Reading a nanobody interface on the thioesterase PaaI

The target is PaaI, a bacterial acyl-coenzyme A thioesterase. The site is mostly beta strand and adjoining loops, where nonpolar side chains lie among charged ones. No experimental measurements go into this account, and the structures and binding effects are all computed.

Target sequence: MMASSRANLEFLKRYFARDVFAESCGIELVEASNGTATAVVRIEERHLNGIGIVHGGLLFTLADMAFAAAAHTRGHVSVSVSSTISYIKAGRGKTLLAKAREIARNRRLATYAVDLVDETGEVIAAFQGLAYVKNDPLPDLGE

Starting nanobody: QVQLQESGGGLVQAGGSLRLSCAASGNTSSLYLMGWYRQAPGKEREFVAAIDRSGEEHYADSVKGRFTISRDNAKNTVYLQMNSLKPEDTAVYYCASTTFTYWGQGTQVTVSS

Predicted structure:
């Protein structure tokens, strides 16, 4: 159902718009439904480290956004418990994407894998996150 | 599920042009970045070009200035205009989507000298 998928993405875009850090990085959520999410960033000079490749902190933040969005597609407030990133290849792409998918969940814990790729499909990093699922449903954001 | 269908391949003389099309159907809401790869016999599949939903284009160095990627979001279709073709462009060309989860079956391009 198109409306259900769009409502999840549009709601989560509004919900995570309050994450000023991710916004300042230029990170955009472009897909979110049913335990999956995709976040994207266009790389600018300000995202590079001292040797001219994509900063590891930017990659972590991109993956963290996709992870958080995927966890929240299930309708409850979730918080990060732990996250690990492995940097596999130097980030030299112009557009980077992080795609999160749910590995498993129970009432209290949910775990996600996130692949980070560049515009050519090359995997540059791998991320895994563990979320604690709170009893609180996602809030009504109003207008 | 997304299905990708390529068309437009064929035989062309060196210096000639071809235009490939990739039509997407199914749940197309996941199609942020779409692109083209190619594979010549006995070689690894290599990136050719990609275009995102906003229209930003990316090209492999080997095709810059000769190939142009474009996108018609209303038709969920991506095009690859290939000009100044060389025999080394001979390959099966594949359409692929966001994080390269979905692939088409491929279309043959053969450039004769």
């Amino acid at each position: 159902m198109m409306a259900s998928s769009r409502a999840n993405l549009e709601f989560l875009k509004r919900y995570f718009a309050r994450d000023v850090f991710a916004e300042s990085c230029g990170i955009e959520l472009v897909e979110a439904s049913n335990g999956t999410a995709t976040a994207v960033v266009r790389i600018e000079e300000r995202h590079l480290n001292g040797i001219g490749i994509v900063h590891g902190g930017l990659l972590f933040t991109l993956a963290d956004m996709a992870f958080a969005a995927a966890a929240h597609t299930r309708g409850h407030v979730s918080v990060s418990v732990s996250s690990t990133i492995s940097y596999i290849k130097a980030g030299r792409g112009k557009t980077l994407l992080a795609k999160a998918r749910e590995i498993a969940r129970n009432r209290r814990l949910a775990t996600y894998a996130v692949d980070l790729v560049d515009e050519t499909g090359e995997v540059i990093a791998a991320f895994q996150g563990l979320a604690y699922v709170k009893n609180d449903p996602l809030p009504d954001l109003g207008e | 599920q997304v299905q990708l269908q390529e068309s437009g391949g064929g035989l062309v003389q060196a210096g000639g042009s071809l235009r490939l099309s990739c039509a997407a159907s199914g749940n197309t809401s996941s199609l942020y970045l779409m692109g083209w790869y190619r594979q010549a016999p006995g070689k690894e599949r290599e990136f050719v070009a990609a275009i995102d939903r906003s229209g930003e284009e990316h090209y492999a160095d080997s095709v810059k200035g000769r190939f142009t990627i474009s996108r018609d979001n209303a038709k969920n279709t991506v095009y690859l205009q290939m000009n100044s073709l060389k025999p080394e462009d001979t390959a099966v060309y594949y359409c692929a989507s966001t994080t390269f989860t979905y692939w088409g079956q491929g279309t043959q391009v053969t450039v004769s000298s």

Numbering is sequential along each chain and follows no antibody scheme. In the starting binder, Tyr32 of CDR1 rests on the target's Val30 and Val40. CDR2 gathers Asp52, Ser54 and Glu56 around the target's Arg42, while CDR3 lies by its Lys99. The framework residues Tyr37 and Phe47 meet the target loop at Thr120. Each trial is compared with the reference, meaning the best design so far, and all substitutions are in the binder.

Trial 1 makes Thr98Met in CDR3, and the modelled interface improves. The threonine has no consistent partner, whereas methionine lies against the target's Thr38 and Leu97 and forms a backbone hydrogen bond with its Lys99. The longer nonpolar side chain probably reaches surface that threonine leaves uncovered. This design becomes the reference.

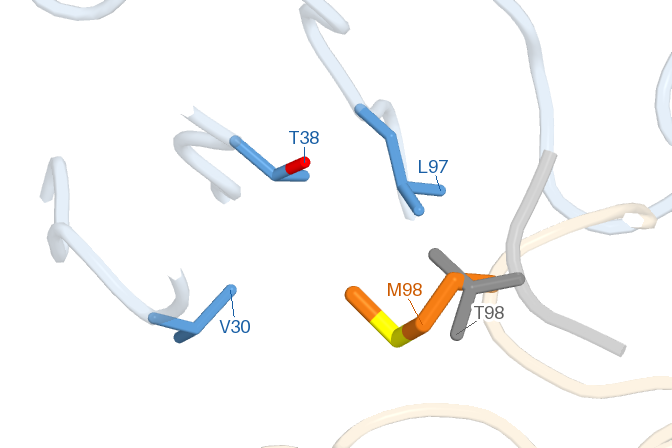
Thr98Met near the target's Val30, Thr38 and Leu97, with the old side chain gray, the new one orange and target residues blue. In every panel, a dashed line is a polar contact in that particular model; some don't hold up in repeat predictions, and the text doesn't count them.

Trial 2 combines Asp52Val in CDR2 with Thr101His in CDR3, giving a far poorer predicted binder. In the reference, Asp52 forms a salt bridge with the target's Arg42, and Thr101 hydrogen bonds to its Lys99. Valine cannot pair with a charge, and histidine may be too bulky to stand in for threonine. The variant has no reliable pose, either change could be responsible, and both are dropped.

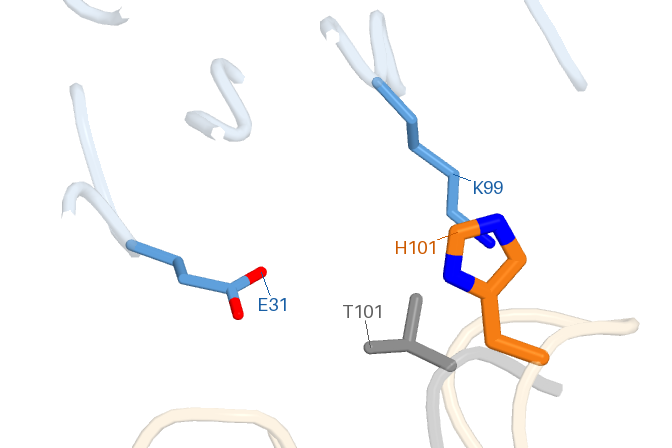
Thr101His with the target's Glu31 and Lys99.

In trial 3, Glu57Thr in CDR2 leaves predicted binding about the same. Neither side chain keeps a contact with the target, which likely explains why losing the charge matters so little. The reference keeps Glu57.

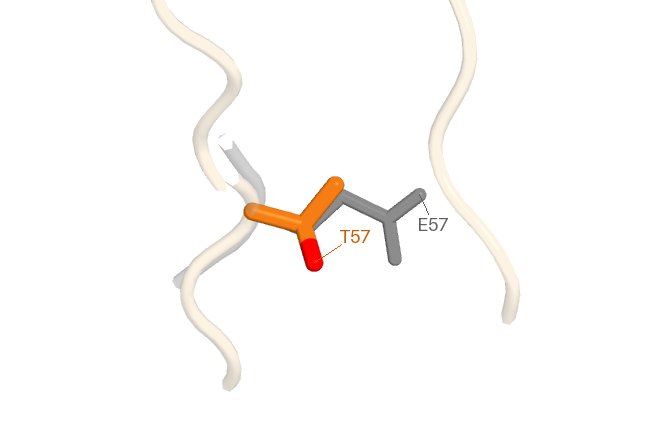
Glu57Thr, with no target residue close enough to draw.

Trial 4 brings Ser30Val, Met98Leu and Thr101Lys, which together are predicted to diminish binding sharply. The binder's Ser30 only grazes the target's Val30, and leucine preserves the nonpolar character of Met98. Thr101Lys, however, puts a positive charge where threonine hydrogen bonds to the target's Lys99. Repulsion is a plausible cause, but with several changes and no dependable model of the complex it remains a guess. None is kept.

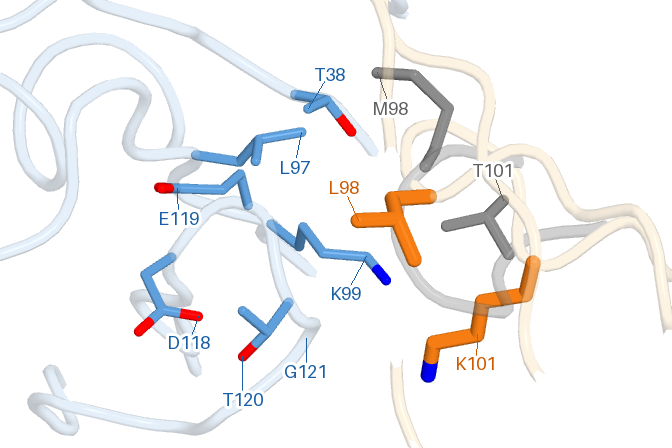
Met98Leu and Thr101Lys amid target residues including Thr38, Leu97, Lys99 and Glu119.

With Ser30Leu and Leu33Tyr in trial 5, the modelled interface deteriorates severely. Both positions are in CDR1, where Ser30 is peripheral and Leu33 sits against the target's Glu119. A tyrosine ring may not fit in the leucine's space, though the pose is too uncertain to show a clash. The reference stands.

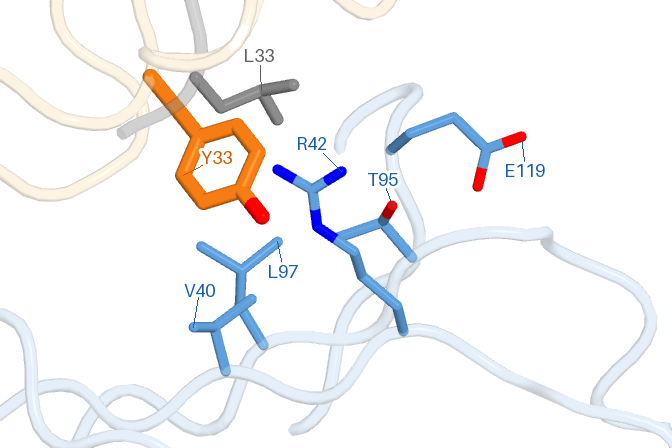
Leu33Tyr with the target's Val40, Arg42, Thr95, Leu97 and Glu119.

Trial 6 tests Leu33Asp alone, and it is expected to hurt a great deal. Aspartate loses the leucine's contact with the target's Glu119 and finds no steady replacement. The binder shifts, and although it picks up other contacts, its Ser54 and His58 lose hydrogen bonds to the target's Arg42 and Glu119, respectively. Replacing nonpolar packing with an acid beside another acid is the likely problem. Leu33 stays.

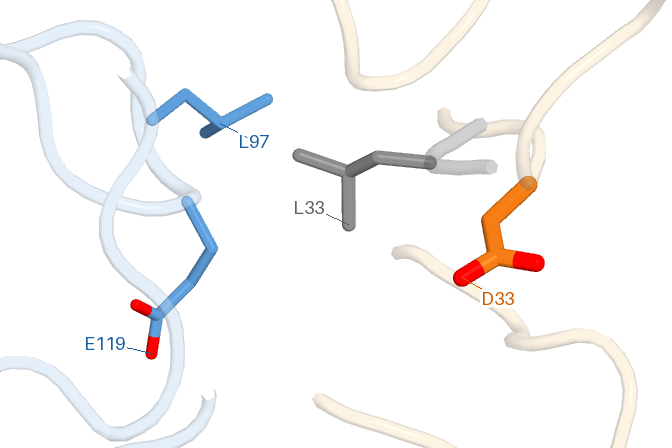
Leu33Asp beside the target's Leu97 and Glu119.

Trial 7 introduces Tyr32Asn, Asp52Met and Ser54Met, and this variant is predicted to bind much more weakly. Asparagine is small and polar compared with the ring that covers the target's Val30 and Val40. The methionines can reproduce neither the salt bridge nor the hydrogen bond to its Arg42. No convincing pose emerges to tell these effects apart, and the set is discarded.

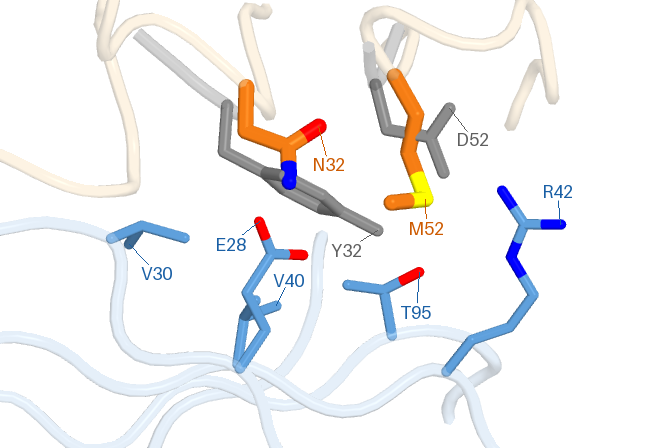
Tyr32Asn and Asp52Met near the target's Glu28, Val30, Val40 and Arg42.

Trial 8, with Tyr32Val, Ser54Thr and Tyr102Phe, yields a much poorer predicted binder. Valine still touches the target's Val30 and Val40, and threonine keeps the hydrogen bond to its Arg42 while also leaning against it. In CDR3, Phe102 lacks the hydroxyl that bonded to the target's Glu31, and the binder's Thr99 loses its hold on the target's Lys99 and Val117. These losses may add up, but they do not clearly account for so large a drop. The reference is unchanged.

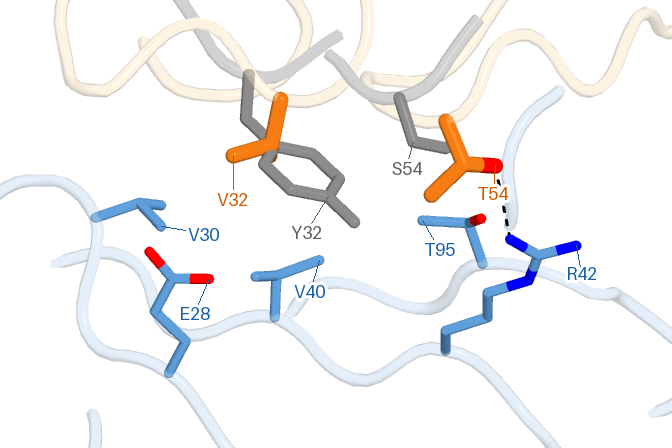
Tyr32Val and Ser54Thr near the target's Val30, Val40, Arg42 and Thr95.

Trial 9 pairs Glu56Tyr with His58Ser in CDR2, a combination predicted to boost binding. In the reference, Glu56 only brushes the target's Arg42 and Lys94, while the tyrosine lies against both. Aromatic rings suit the long aliphatic stems and positive ends of such residues. Serine retains the histidine's hydrogen bond to the target's Glu119, and the binder's Phe47 and Ala50 now meet that glutamate too, perhaps because there is more room. The binder's Tyr37 moves its hydrogen bond from the backbone of the target's Thr120 to that of Glu119. The pair shares the credit and enters the reference.

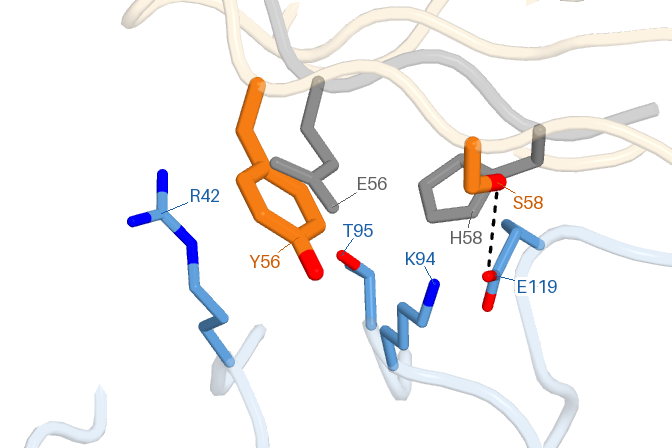
Glu56Tyr and His58Ser with the target's Arg42, Lys94, Thr95 and Glu119.

Ser30Leu, Glu57Ala and Met98Leu, in trial 10, make no appreciable difference to predicted binding. The binder's Leu30 touches the target's Glu31 as serine does, and Ala57 just skims its Lys94. Leu98 trades the target's Thr38 for Val30 while keeping the Leu97 contact and the backbone bond to Lys99. The set is not adopted. Its tolerance here does point suspicion toward the other substitutions in trials 4 and 5, although the background has since changed.

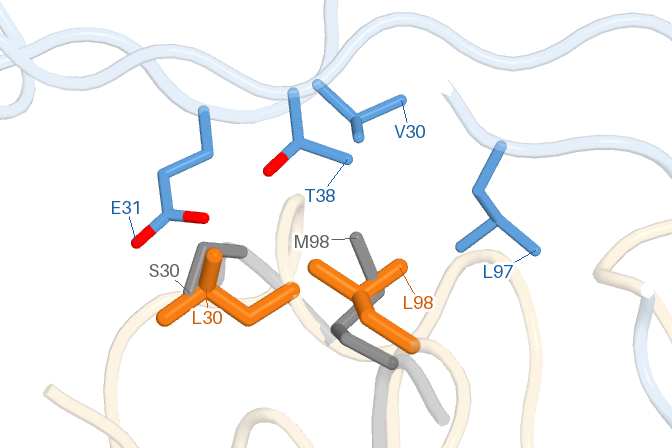
Met98Leu and Ser30Leu by the target's Val30, Glu31, Thr38 and Leu97.

Trial 11 makes Arg53Ile, Met98Ile and Thr99Val, and the design is predicted to bind more tightly. In CDR2, Arg53 hardly reaches the target's Glu28, and isoleucine has no lasting contact. The pose shifts so that Ile98 sits on the target's Leu97 and Glu119, while Val99 covers its Val30 and Thr38, leaving the threonine's contacts with Val117 and Asp118. Both CDR3 residues keep backbone hydrogen bonds to the target's Lys99. Beta-branched, nonpolar side chains favor an extended backbone, which may suit this pairing with a strand. In CDR1, Ser29 gains a hydrogen bond to the backbone of the target's Val30, and Tyr32 gains one to its Glu28. No substitution is isolated, and all pass into the reference.

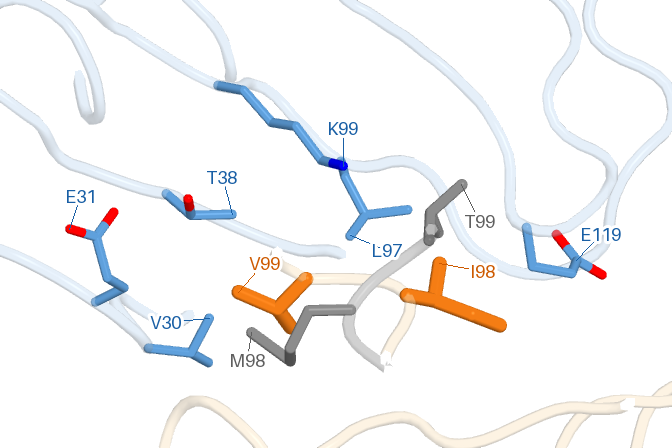
Met98Ile and Thr99Val, with the old binder laid onto the new pose, near the target's Val30, Thr38, Leu97, Lys99 and Glu119.

In trial 12, Tyr56Phe and Ile98Lys together are expected to hurt badly. Phenylalanine preserves the ring that meets the target's Arg42 and Lys94. Lysine is the more drastic change, placing a charge against the target's Leu97 and near its Lys99. The complex cannot be modelled with confidence, and neither change is retained.

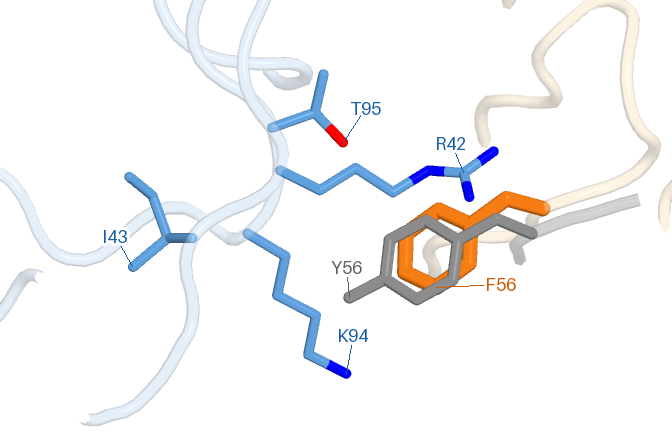
Tyr56Phe with the target's Arg42, Ile43, Lys94 and Thr95.

Trial 13 takes Tyr56Phe by itself, and the modelled interface holds level. The ring still lies on the target's Arg42 and Lys94, so the hydroxyl appears dispensable. This implicates Ile98Lys in the previous result. The reference keeps its tyrosine.

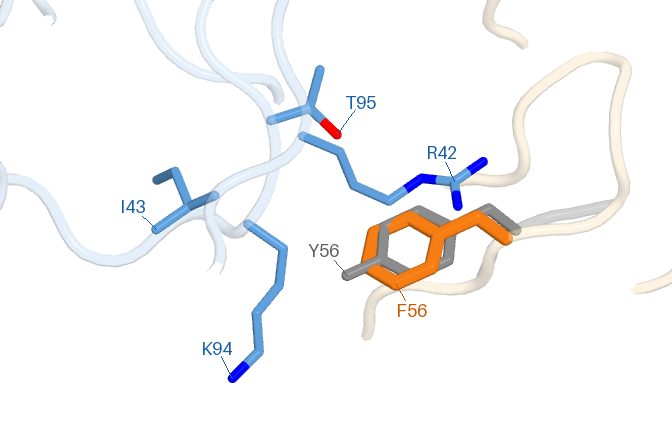
Tyr56Phe near the target's Arg42 and Lys94.

Trial 14 couples Tyr56Phe with Phe100Ala, again with little effect on predicted binding. Phe56 keeps the same partners, while Ala100 in CDR3 gives up the contact with the target's Glu31. The binder's Lys64 also comes close to the target's like-charged Lys94. The ring at position 100 seems to contribute little, but the reference stays as it is.

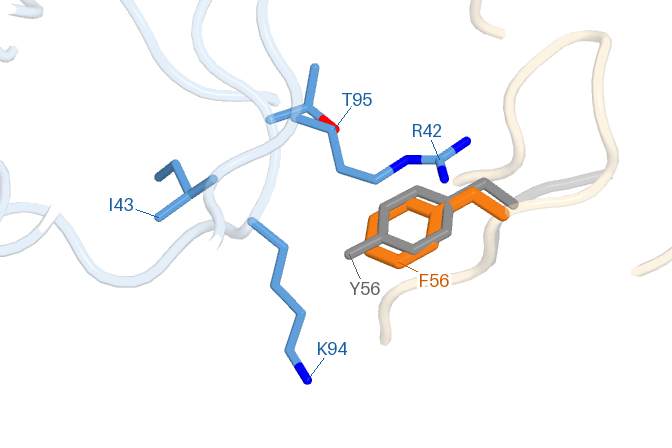
Tyr56Phe alongside the target's Arg42, Lys94 and Thr95.

Trial 15 combines Ser54Gly with Phe100Ala and gives a comparable predicted binder. Glycine cannot make the serine's side-chain hydrogen bond to the target's Arg42, and alanine again loses its Glu31. The binder's Asp52 and Tyr56 presumably hold the arginine well enough without Ser54. Neither substitution is carried forward.

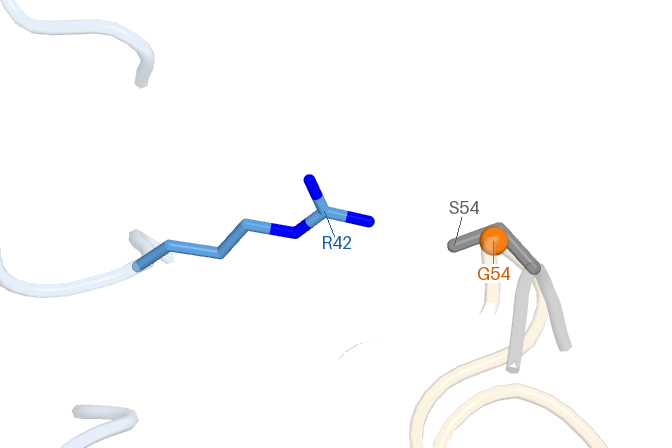
Ser54Gly next to the target's Arg42.

The best design overall is the one from trial 11. It differs from the start by Arg53Ile, Glu56Tyr, His58Ser, Thr98Ile and Thr99Val, has a confidently modelled interface, and is predicted to bind far more tightly.

Final nanobody: QVQLQESGGGLVQAGGSLRLSCAASGNTSSLYLMGWYRQAPGKEREFVAAIDISGYESYADSVKGRFTISRDNAKNTVYLQMNSLKPEDTAVYYCASIVFTYWGQGTQVTVSS

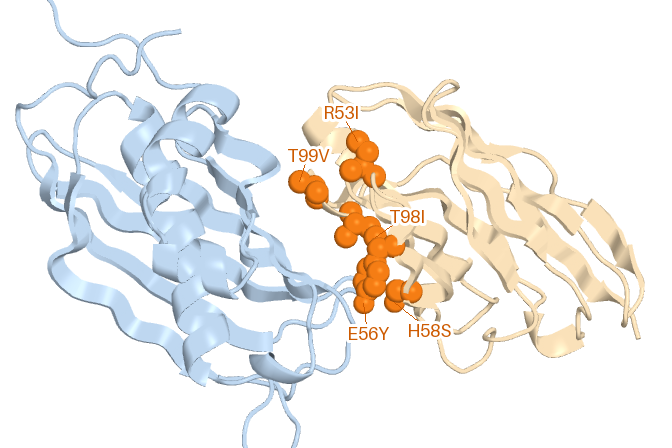
The final complex, with the target pale blue, the binder pale orange and side chains that differ from the start as orange spheres.

The predictions favor nonpolar side chains at binder positions 98 and 99, covering the target's Val30, Thr38 and Leu97 while their backbone bonds to its Lys99. They favor an aromatic ring at binder position 56 against the target's Arg42 and Lys94, together with a small polar residue at 58 bonding to its Glu119. The binder's Leu33 is worth keeping, as are Tyr32, Asp52 and Thr101, although those last three are only ever replaced alongside other changes. Binder positions 57 and 100 look permissive, and position 54 can do without its hydrogen bond. What the models argue against is an acid at binder position 33, lysine at 98 and, less certainly, a large or positive residue at 101 or the loss of the acid facing the target's Arg42.